# Nanobody replacements against a helix-turn-helix domain

The site on this gammaproteobacterial helix-turn-helix domain protein posed a problem of mixed chemistry. Leucines and phenylalanines lay among charged side chains and exposed backbone, so a binder had to cover a greasy surface while satisfying the polar groups around it.

Target: MKSTLTDEQKQNLLIDLLRQHMLGELTQGQLLKYLRKQFLGISQGEFADQVGVSRRSLTDIELDKGSPAQAMINKVFEPFGVKSSLAPIEPHLACYLLVGKTLG

Starting nanobody: QVQLQESGGGLVQPGGSLRLSCTASESISSFFHIGWYRQISGKERELVARILIWYGLTDYSDSVKGRFTITRDNTKNTVYLQMNSLKRGDTAVYYCNALDPRSDRGKFIWGQGTQVTVSS

Modelled complex:
Amino acid sequence: MKSTLTDEQKQNLLIDLLRQHMLGELTQGQLLKYLRKQFLGISQGEFADQVGVSRRSLTDIELDKGSPAQAMINKVFEPFGVKSSLAPIEPHLACYLLVGKTLG
Amino acid sequence: QVQLQESGGGLVQPGGSLRLSCTASESISSFFHIGWYRQISGKERELVARILIWYGLTDYSDSVKGRFTITRDNTKNTVYLQMNSLKRGDTAVYYCNALDPRSDRGKFIWGQGTQVTVSS
């Protein structure tokens, strides 16, 4: 039971982290850090090598430091099937866009 | 450790077709994704096409949409990349890649690469 839920909890972790970011509860850097540490469970060095960025750049991105190019952000999120995009300033608009008015 | 073996690369004229195969040494049904990246000489490696297994979706780069098709055969632990209407700009080394977040050894799995050359 718990081991089966652990596998589903890991799958749900991915969805939950992405949702928290869309709702403004996680920064972009926090999202990436949790995806790397909690979803993948690998070091910054290993992840940086895999996505083709320097460890320094990865550290800065995870700490929300600097102004990384959008292409750099897309490289580090690409393994998770996501990329940077415009998001509503008000998180509740994102809910309307994804769910629709009839679902409320 | 899971291994990925590519085949099907080669020399082809512009407008021609090739089919790449990537066979995994064990079941692919549990991977987060499996698919193809390429490295054009002098450029960084880029996504071509992949099956996002955990999402139940297929993902293509804009440069190949409508020309390339990725499919899988779980009974053979194999994914195929059908490449039609090839252009000189498709010349690259094509790598099979998988992400297995459950693996204790190397979450990212890469094949050795296969050369595709589009030239007259």
């Amino acid at each position: 039971m718990k081991s089966t839920l652990t596998d589903e909890q890991k799958q749900n972790l991915l969805i939950d982290l992405l949702r928290q970011h869309m709702l403004g509860e996680l920064t972009q850097g926090q999202l990436l850090k949790y995806l790397r540490k909690q979803f993948l469970g690998i070091s910054q060095g290993e992840f940086a090598d895999q996505v083709g960025v320097s460890r320094r750049s990865l550290t800065d991105i995870e700490l929300d430091k600097g102004s990384p190019a959008q292409a750099m952000i897309n490289k580090v999120f690409e393994p998770f099937g996501v990329k940077s995009s415009l998001a509503p300033i008000e998180p509740h608009l994102a809910c309307y866009l994804l769910v629709g008015k009839t679902l409320g | 450790q899971v291994q990925l073996q590519e085949s099907g690369g080669g020399l082809v004229q512009p407008g021609g077709s090739l089919r790449l195969s990537c066979t995994a040494s064990e079941s692919i049904s549990s991977f987060f994704h499996i698919g193809w990246y390429r490295q054009i000489s002098g450029k960084e490696r880029e996504l071509v096409a992949r099956i996002l297994i955990w999402y139940g979706l297929t993902d293509y780069s804009d440069s190949v949409k409508g020309r390339f098709t990725i499919t899988r055969d779980n009974t053979k632990n194999t994914v195929y990349l059908q490449m039609n209407s090839l252009k000189r700009g498709d010349t690259a080394v094509y790598y099979c890649n998988a992400l297995d977040p459950r693996s204790d050894r190397g979450k990212f799995i890469w094949g050795q690469g296969t050369q595709v050359t589009v030239s007259s």

All structures and outcomes were computed, not measured, with each change judged from a predicted interface. Numbering is sequential along each chain rather than by an antibody scheme. Each design was built on and compared with the current lead, initially the starting nanobody.

## 1. F32W and R102G

F32W with R102G rendered the binder far less potent in prediction. In CDR1, Phe32 had rested against the target's Leu14, Phe39 and Phe80, whereas Arg102 in CDR3 had no stable partner. The variant could not be placed reliably. Tryptophan may have been too bulky, although glycine could also have loosened CDR3.

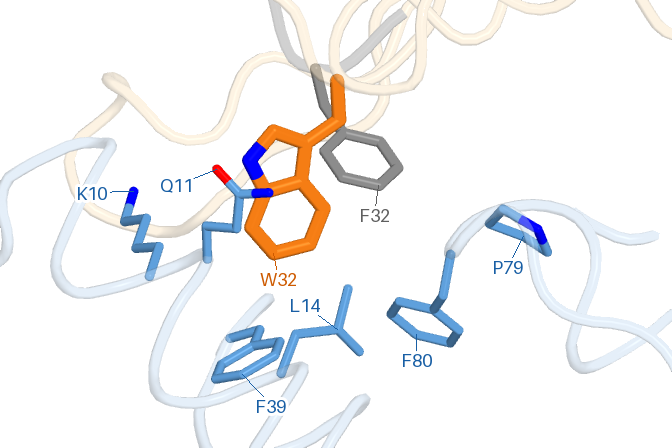
F32W near target Leu14, Phe39 and Phe80, with the old side chain gray, the new one orange and target residues blue. Each close-up shows one of several predicted models, with close polar atoms joined by dashes; the text goes by what most predictions agree on, which may be fewer bonds.

## 2. R50T and F108H

When it came to R50T with F108H, predicted binding got much worse, leaving no dependable pose. CDR2's Arg50 had formed a salt bridge and a backbone hydrogen bond with the target's Glu78. CDR3's Phe108 had nestled among target Leu40, Ile42, Phe47, Gln50 and Pro79. Threonine lacks arginine's reach and charge, and histidine is more polar than phenylalanine, so either could have been responsible.

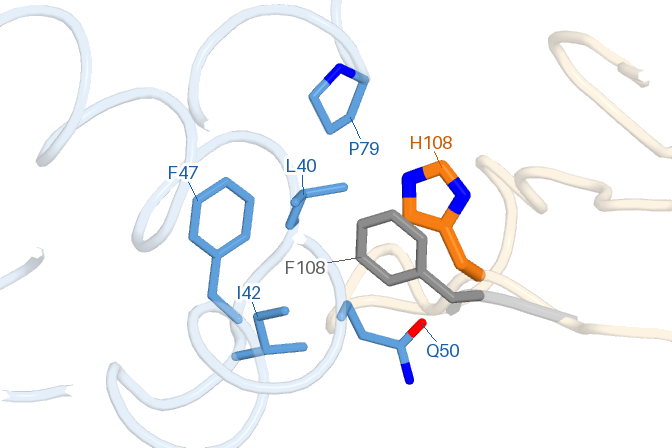
F108H laid onto the earlier pose, near target Leu40, Ile42 and Phe47.

## 3. K107Y and F108Y

The modelled effect of K107Y with F108Y was strongly unfavorable, and the binding arrangement became uncertain. Lys107 in CDR3 had lain against the target's Leu40 and Ile42, hydrogen-bonding to the Leu40 backbone. A rigid ring there, or a hydroxyl in the largely nonpolar pocket of its neighbor Phe108, may have fitted poorly.

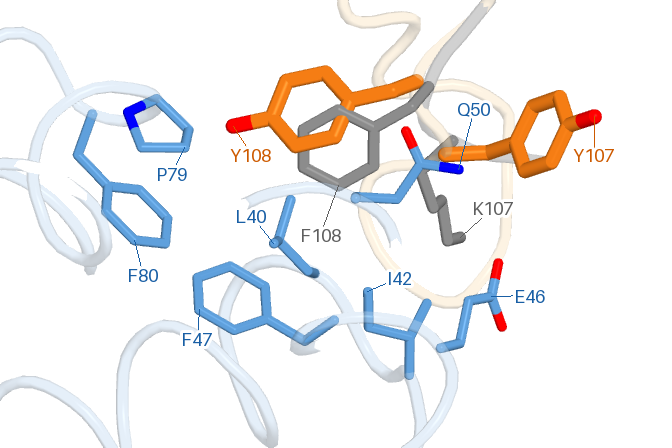
K107Y and F108Y laid onto the earlier pose, near target Leu40, Ile42 and Pro79.

## 4. W54Q and P101Q

Taken together, W54Q and P101Q appeared to disfavor predicted binding heavily. Trp54 in CDR2 and Pro101 in CDR3 had both leaned on the target's Phe39, with Trp54 also reaching Gln11. No credible complex emerged, perhaps because flexible, polar glutamines covered that aromatic ring poorly.

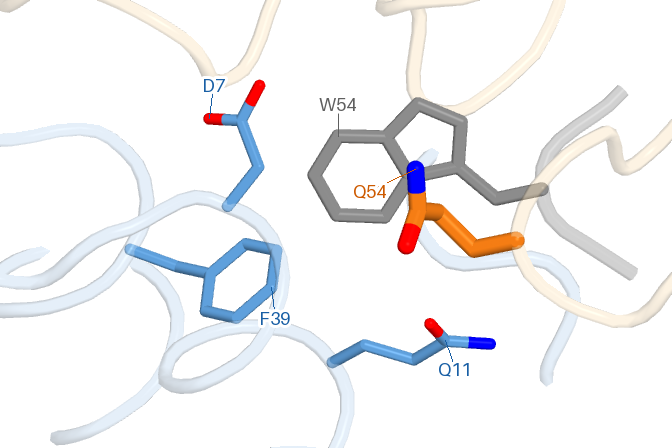
W54Q near target Asp7, Gln11 and Phe39.

## 5. L99M and F108H

With L99M and F108H in place, the binder was expected to bind far worse, and its position was unresolved. CDR3's Leu99 had shared the target's Leu40 and Pro79 with Phe108. Since methionine preserves hydrophobic character, suspicion fell on the recurring histidine, without proof.

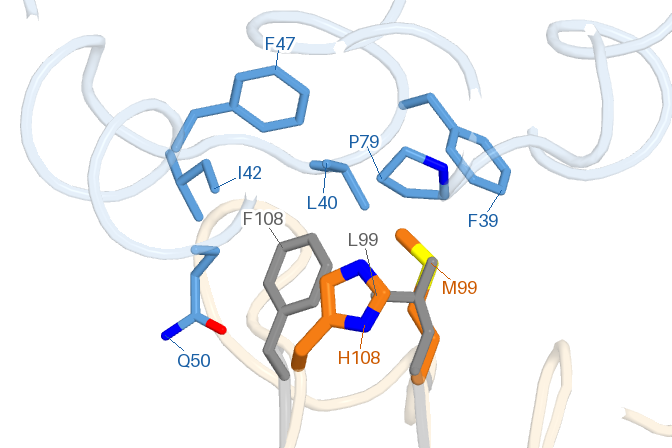
L99M and F108H laid onto the earlier pose, near target Leu40 and Pro79.

## 6. G106D and F108N

G106D with F108N left the binder much weaker in prediction, with no trustworthy pose. CDR3's Gly106 had only grazed the target's Glu46, which an aspartate might repel. Asparagine also removed the ring that had filled the pocket beside target Leu40 and Ile42.

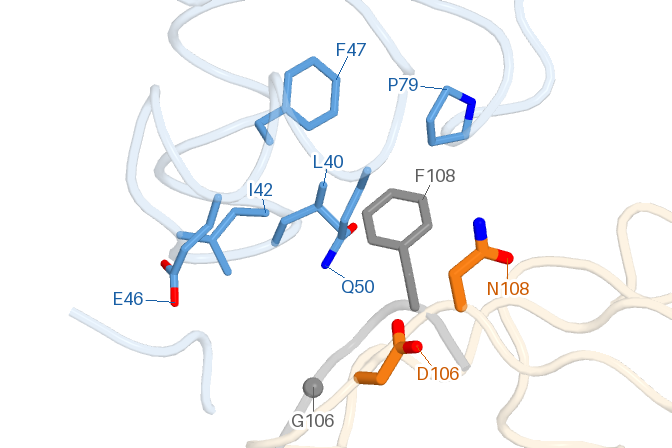
G106D and F108N near target Leu40, Ile42 and Glu46.

## 7. R102S

As for R102S, predicted binding got better. Where arginine had found no consistent partner, serine hydrogen-bonded to the target's Asp7, and the binder's Trp54 gained packing against that same residue. The shorter side chain may have let the loop settle closer. This design became the current lead.

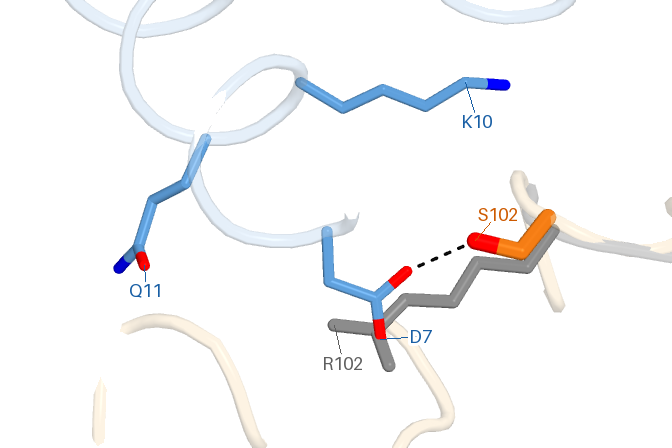
R102S near target Asp7, Lys10 and Gln11.

## 8. Y55R and F108Y

The computed effect of Y55R with F108Y was sharply unfavorable, and no reliable complex formed. CDR2's Tyr55 had covered the target's Leu14 and hydrogen-bonded to the Phe80 backbone. Arginine brought charge to that greasy patch, while tyrosine again added a hydroxyl at binder position 108; either might have been costly.

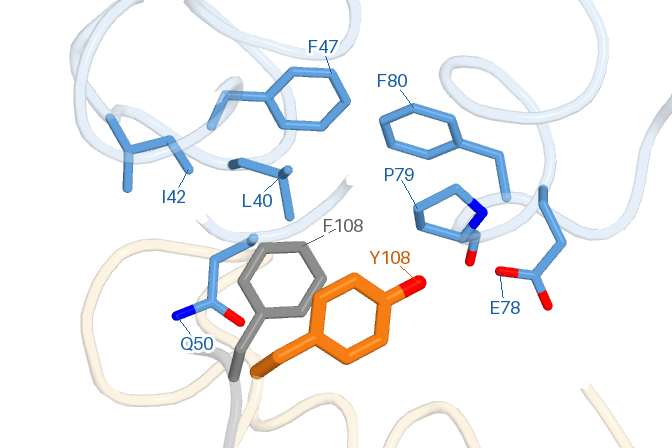
F108Y laid onto the earlier pose, near target Leu40, Ile42 and Pro79.

## 9. F32D and S102T

As a pair, F32D and S102T appeared to disfavor modelled binding severely, leaving the pose in doubt. Aspartate put a charge where a ring had met the target's Leu14, Phe39 and Phe80. That seemed a greater liability than threonine, which retained a hydroxyl like the one serine had offered target Asp7.

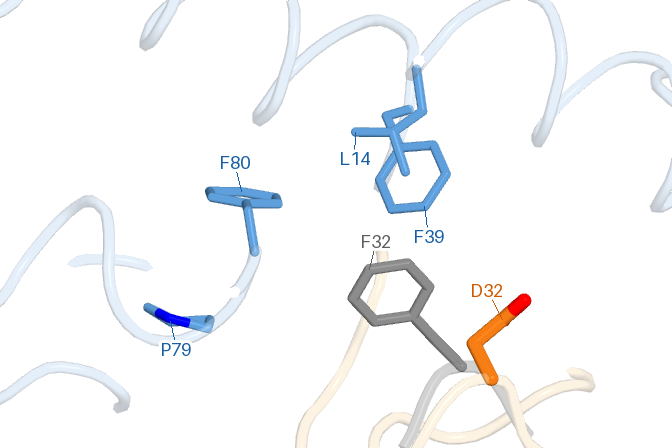
F32D laid onto the earlier pose, near target Leu14, Phe39 and Phe80.

## 10. L57A and R105P

With L57A and R105P in place, the binder was predicted to bind better. CDR2 position 57 made no lasting contact either way. In CDR3, proline packed against the target's Gly41 and Ile42, where arginine had been unengaged, and may have stiffened the loop.

The binder's Leu47 and Arg50 gained packing on target Glu78, though the salt bridge disappeared, and Tyr55 reached target Gly81. Binder Lys107 lost its hydrogen bond but also its repulsive proximity to target Lys10. Both replacements entered the current lead, their contributions unseparated.

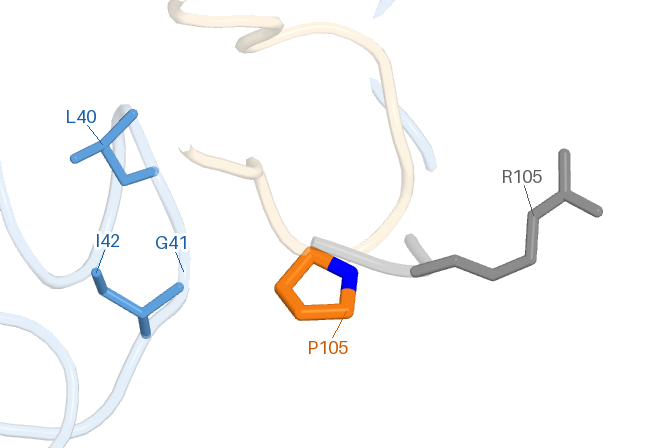
R105P near target Leu40, Gly41 and Ile42, with the old binder laid onto the new pose.

## 11. Y55F and S102T

Y55F with S102T made the binder less potent in prediction. Phenylalanine still covered the target's Leu14 but, lacking a hydroxyl, lost the Phe80 backbone bond, along with the Gly81 contact. Threonine only brushed target Asp7, and the binder's Trp54 lost its packing there. Either forfeited hydrogen bond could have mattered.

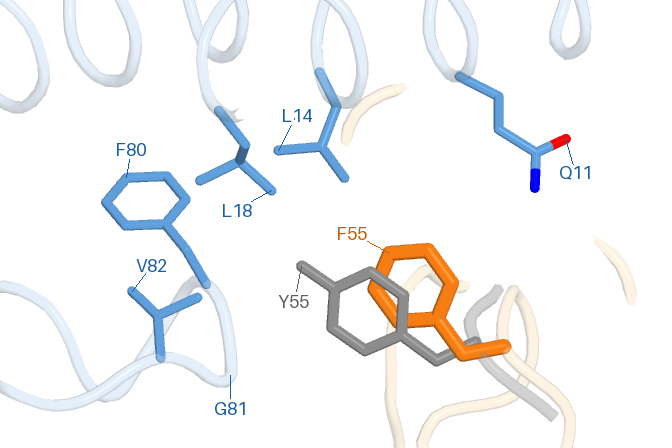
Y55F near target Leu14, Phe80 and Gly81.

## 12. P101V and G106A

When it came to P101V with G106A, modelled binding improved. Valine kept proline's packing on the target's Phe39 and its backbone bond to Lys10. Alanine kept glycine's backbone bond with target Leu40 and added packing there. The binder's Ser103 gained a backbone bond to Lys10, while Ser102 released target Asp7 and Phe108 left target Phe47. Small nonpolar side chains apparently suited these positions, and both joined the current lead.

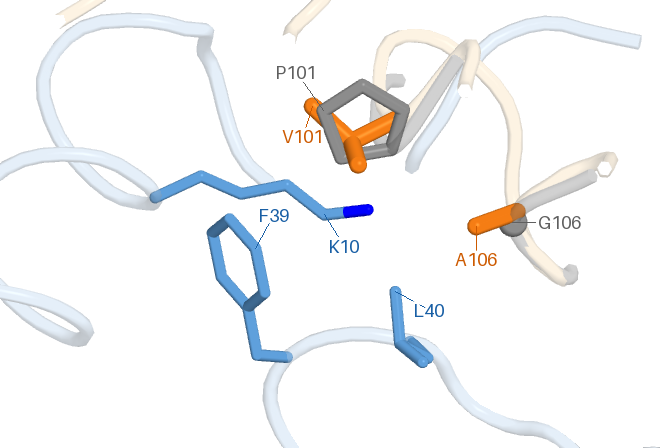
P101V and G106A near target Lys10, Phe39 and Leu40.

## 13. F32Y

The predicted effect of F32Y was unfavorable. Tyrosine preserved the ring's contacts and added a hydrogen bond to the target's Phe80 backbone, while binder Val101 gained packing on target Lys10. However, the binder's Tyr55 lost its own bond to Phe80 and its packing on target Leu14 and Gly81. The new hydroxyl seemingly displaced a more useful neighbor, so the current lead stood.

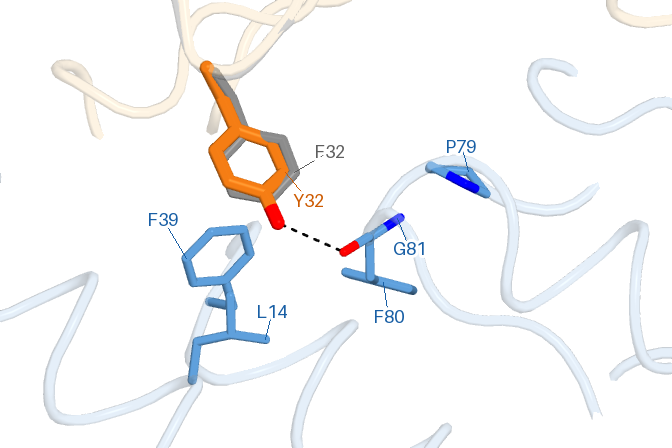
F32Y near target Leu14, Phe39, Phe80 and Gly81.

## 14. F32W and P105Y

Taken together, F32W and P105Y appeared to disfavor computed binding greatly, with no convincing placement. Tryptophan again enlarged the ring facing the target's Leu14, Phe39 and Phe80. Pro105 by then only skimmed target Leu40, Gly41 and Ile42, but replacing it may have disturbed the loop's shape.

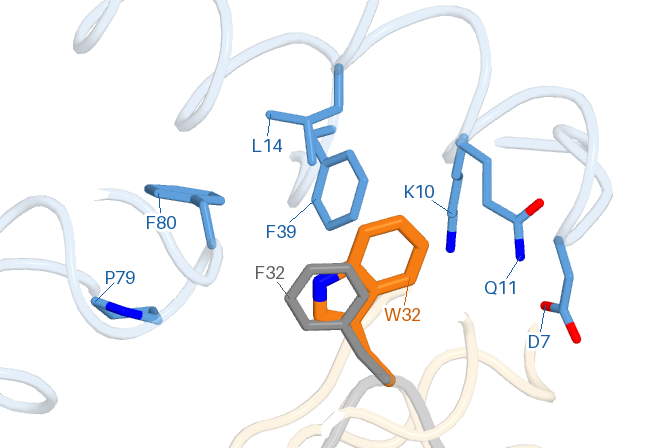
F32W near target Leu14, Phe39 and Phe80.

## 15. L52N and W54E

With L52N and W54E in place, the binder was expected to bind much worse, and its pose was uncertain. CDR2's Leu52 had made only glancing contact with the target's Gly81, whereas Trp54 had spanned Asp7, Lys10, Gln11 and Phe39. Glutamate gave up that broad surface and might have repelled Asp7, making it the likelier cause.

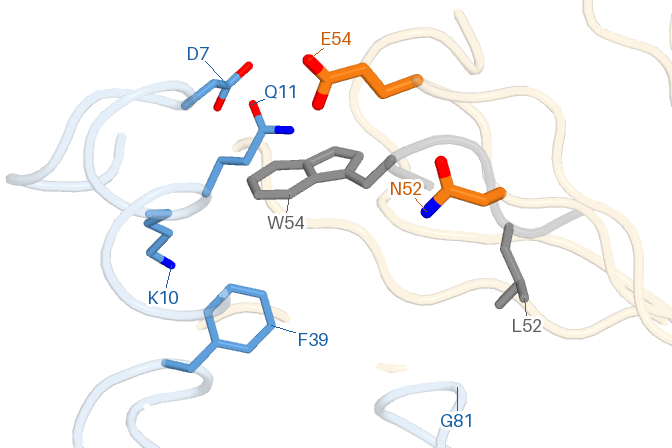
L52N and W54E laid onto the earlier pose, near target Asp7, Phe39 and Gly81.

## 16. F31L and S103Y

F31L with S103Y rendered the binder more potent in prediction. CDR1 position 31 had no persistent contact before or after. In CDR3, tyrosine traded serine's backbone bond to the target's Lys10 for packing on Met1 and Lys2, and binder Val101 gained packing on Lys10. Reaching the target's N-terminus plausibly helped, though F31L could have acted indirectly. Both were carried into the current lead.

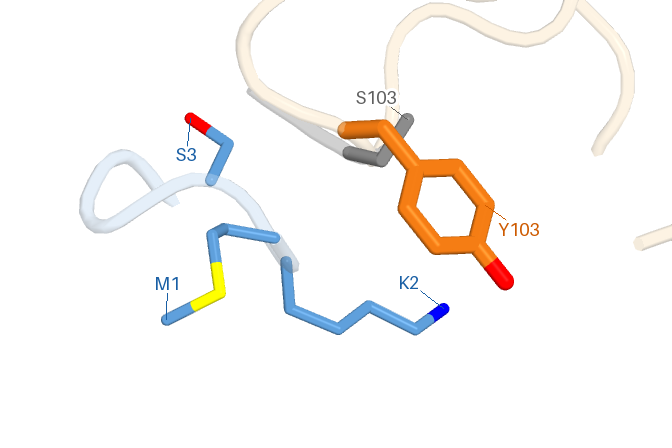
S103Y near target Met1, Lys2 and Ser3.

## 17. R50F and F108L

As for R50F with F108L, predicted binding got far worse, and no pose was dependable. Phenylalanine could not reproduce Arg50's hydrogen bond to the target's Glu78 backbone. Leucine remained nonpolar but offered less surface to target Leu40, Ile42, Gln50 and Pro79. The two costs could not be separated.

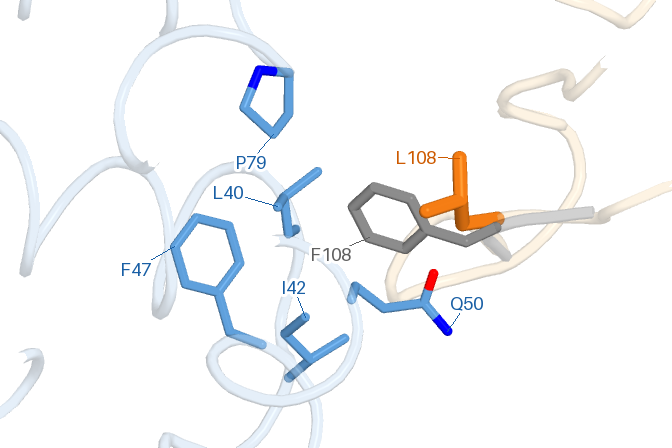
F108L laid onto the earlier pose, near target Leu40, Ile42, Gln50 and Pro79.

## What the predictions favor

Design 16 was the best overall, with a confidently modelled interface and far better predicted binding than the start. It carried F31L, L57A, P101V, R102S, S103Y, R105P and G106A.

Final nanobody: QVQLQESGGGLVQPGGSLRLSCTASESISSLFHIGWYRQISGKERELVARILIWYGATDYSDSVKGRFTITRDNTKNTVYLQMNSLKRGDTAVYYCNALDVSYDPAKFIWGQGTQVTVSS

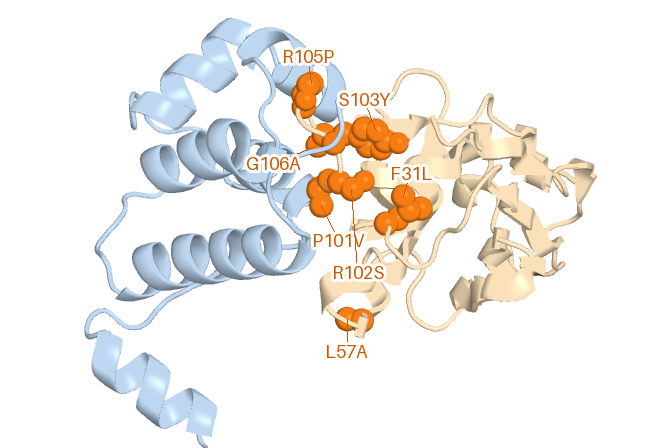
The final complex, with the target pale blue, the binder pale orange and side chains changed from the start as orange spheres.

The predictions favored an aromatic core on the binder: Phe32 against target Leu14, Phe39 and Phe80; Trp54 across Asp7, Lys10, Gln11 and Phe39; and Phe108, beside Leu99, at the patch around target Leu40. Polar groups were best matched to specific partners. The binder's Tyr55 and His33 bonded to the target backbone at Phe80 and Pro79, Arg50 and framework Tyr37 to target Glu78, and framework Glu44 and Trp110 to target Lys75 and Gln50, respectively.

The room for improvement lay mainly in CDR3. The favored loop had compact nonpolar residues at 101, 105 and 106, serine at 102, and tyrosine at 103 against the target's N-terminus.

The predictions argued against a hydroxyl on the binder's Phe32 and, less directly, against bulk or charge there, polar replacements of Trp54, and loss of the Tyr55 hydroxyl. Every design that altered Arg50 or Phe108 fared far worse, though always alongside a second replacement, so both are best preserved.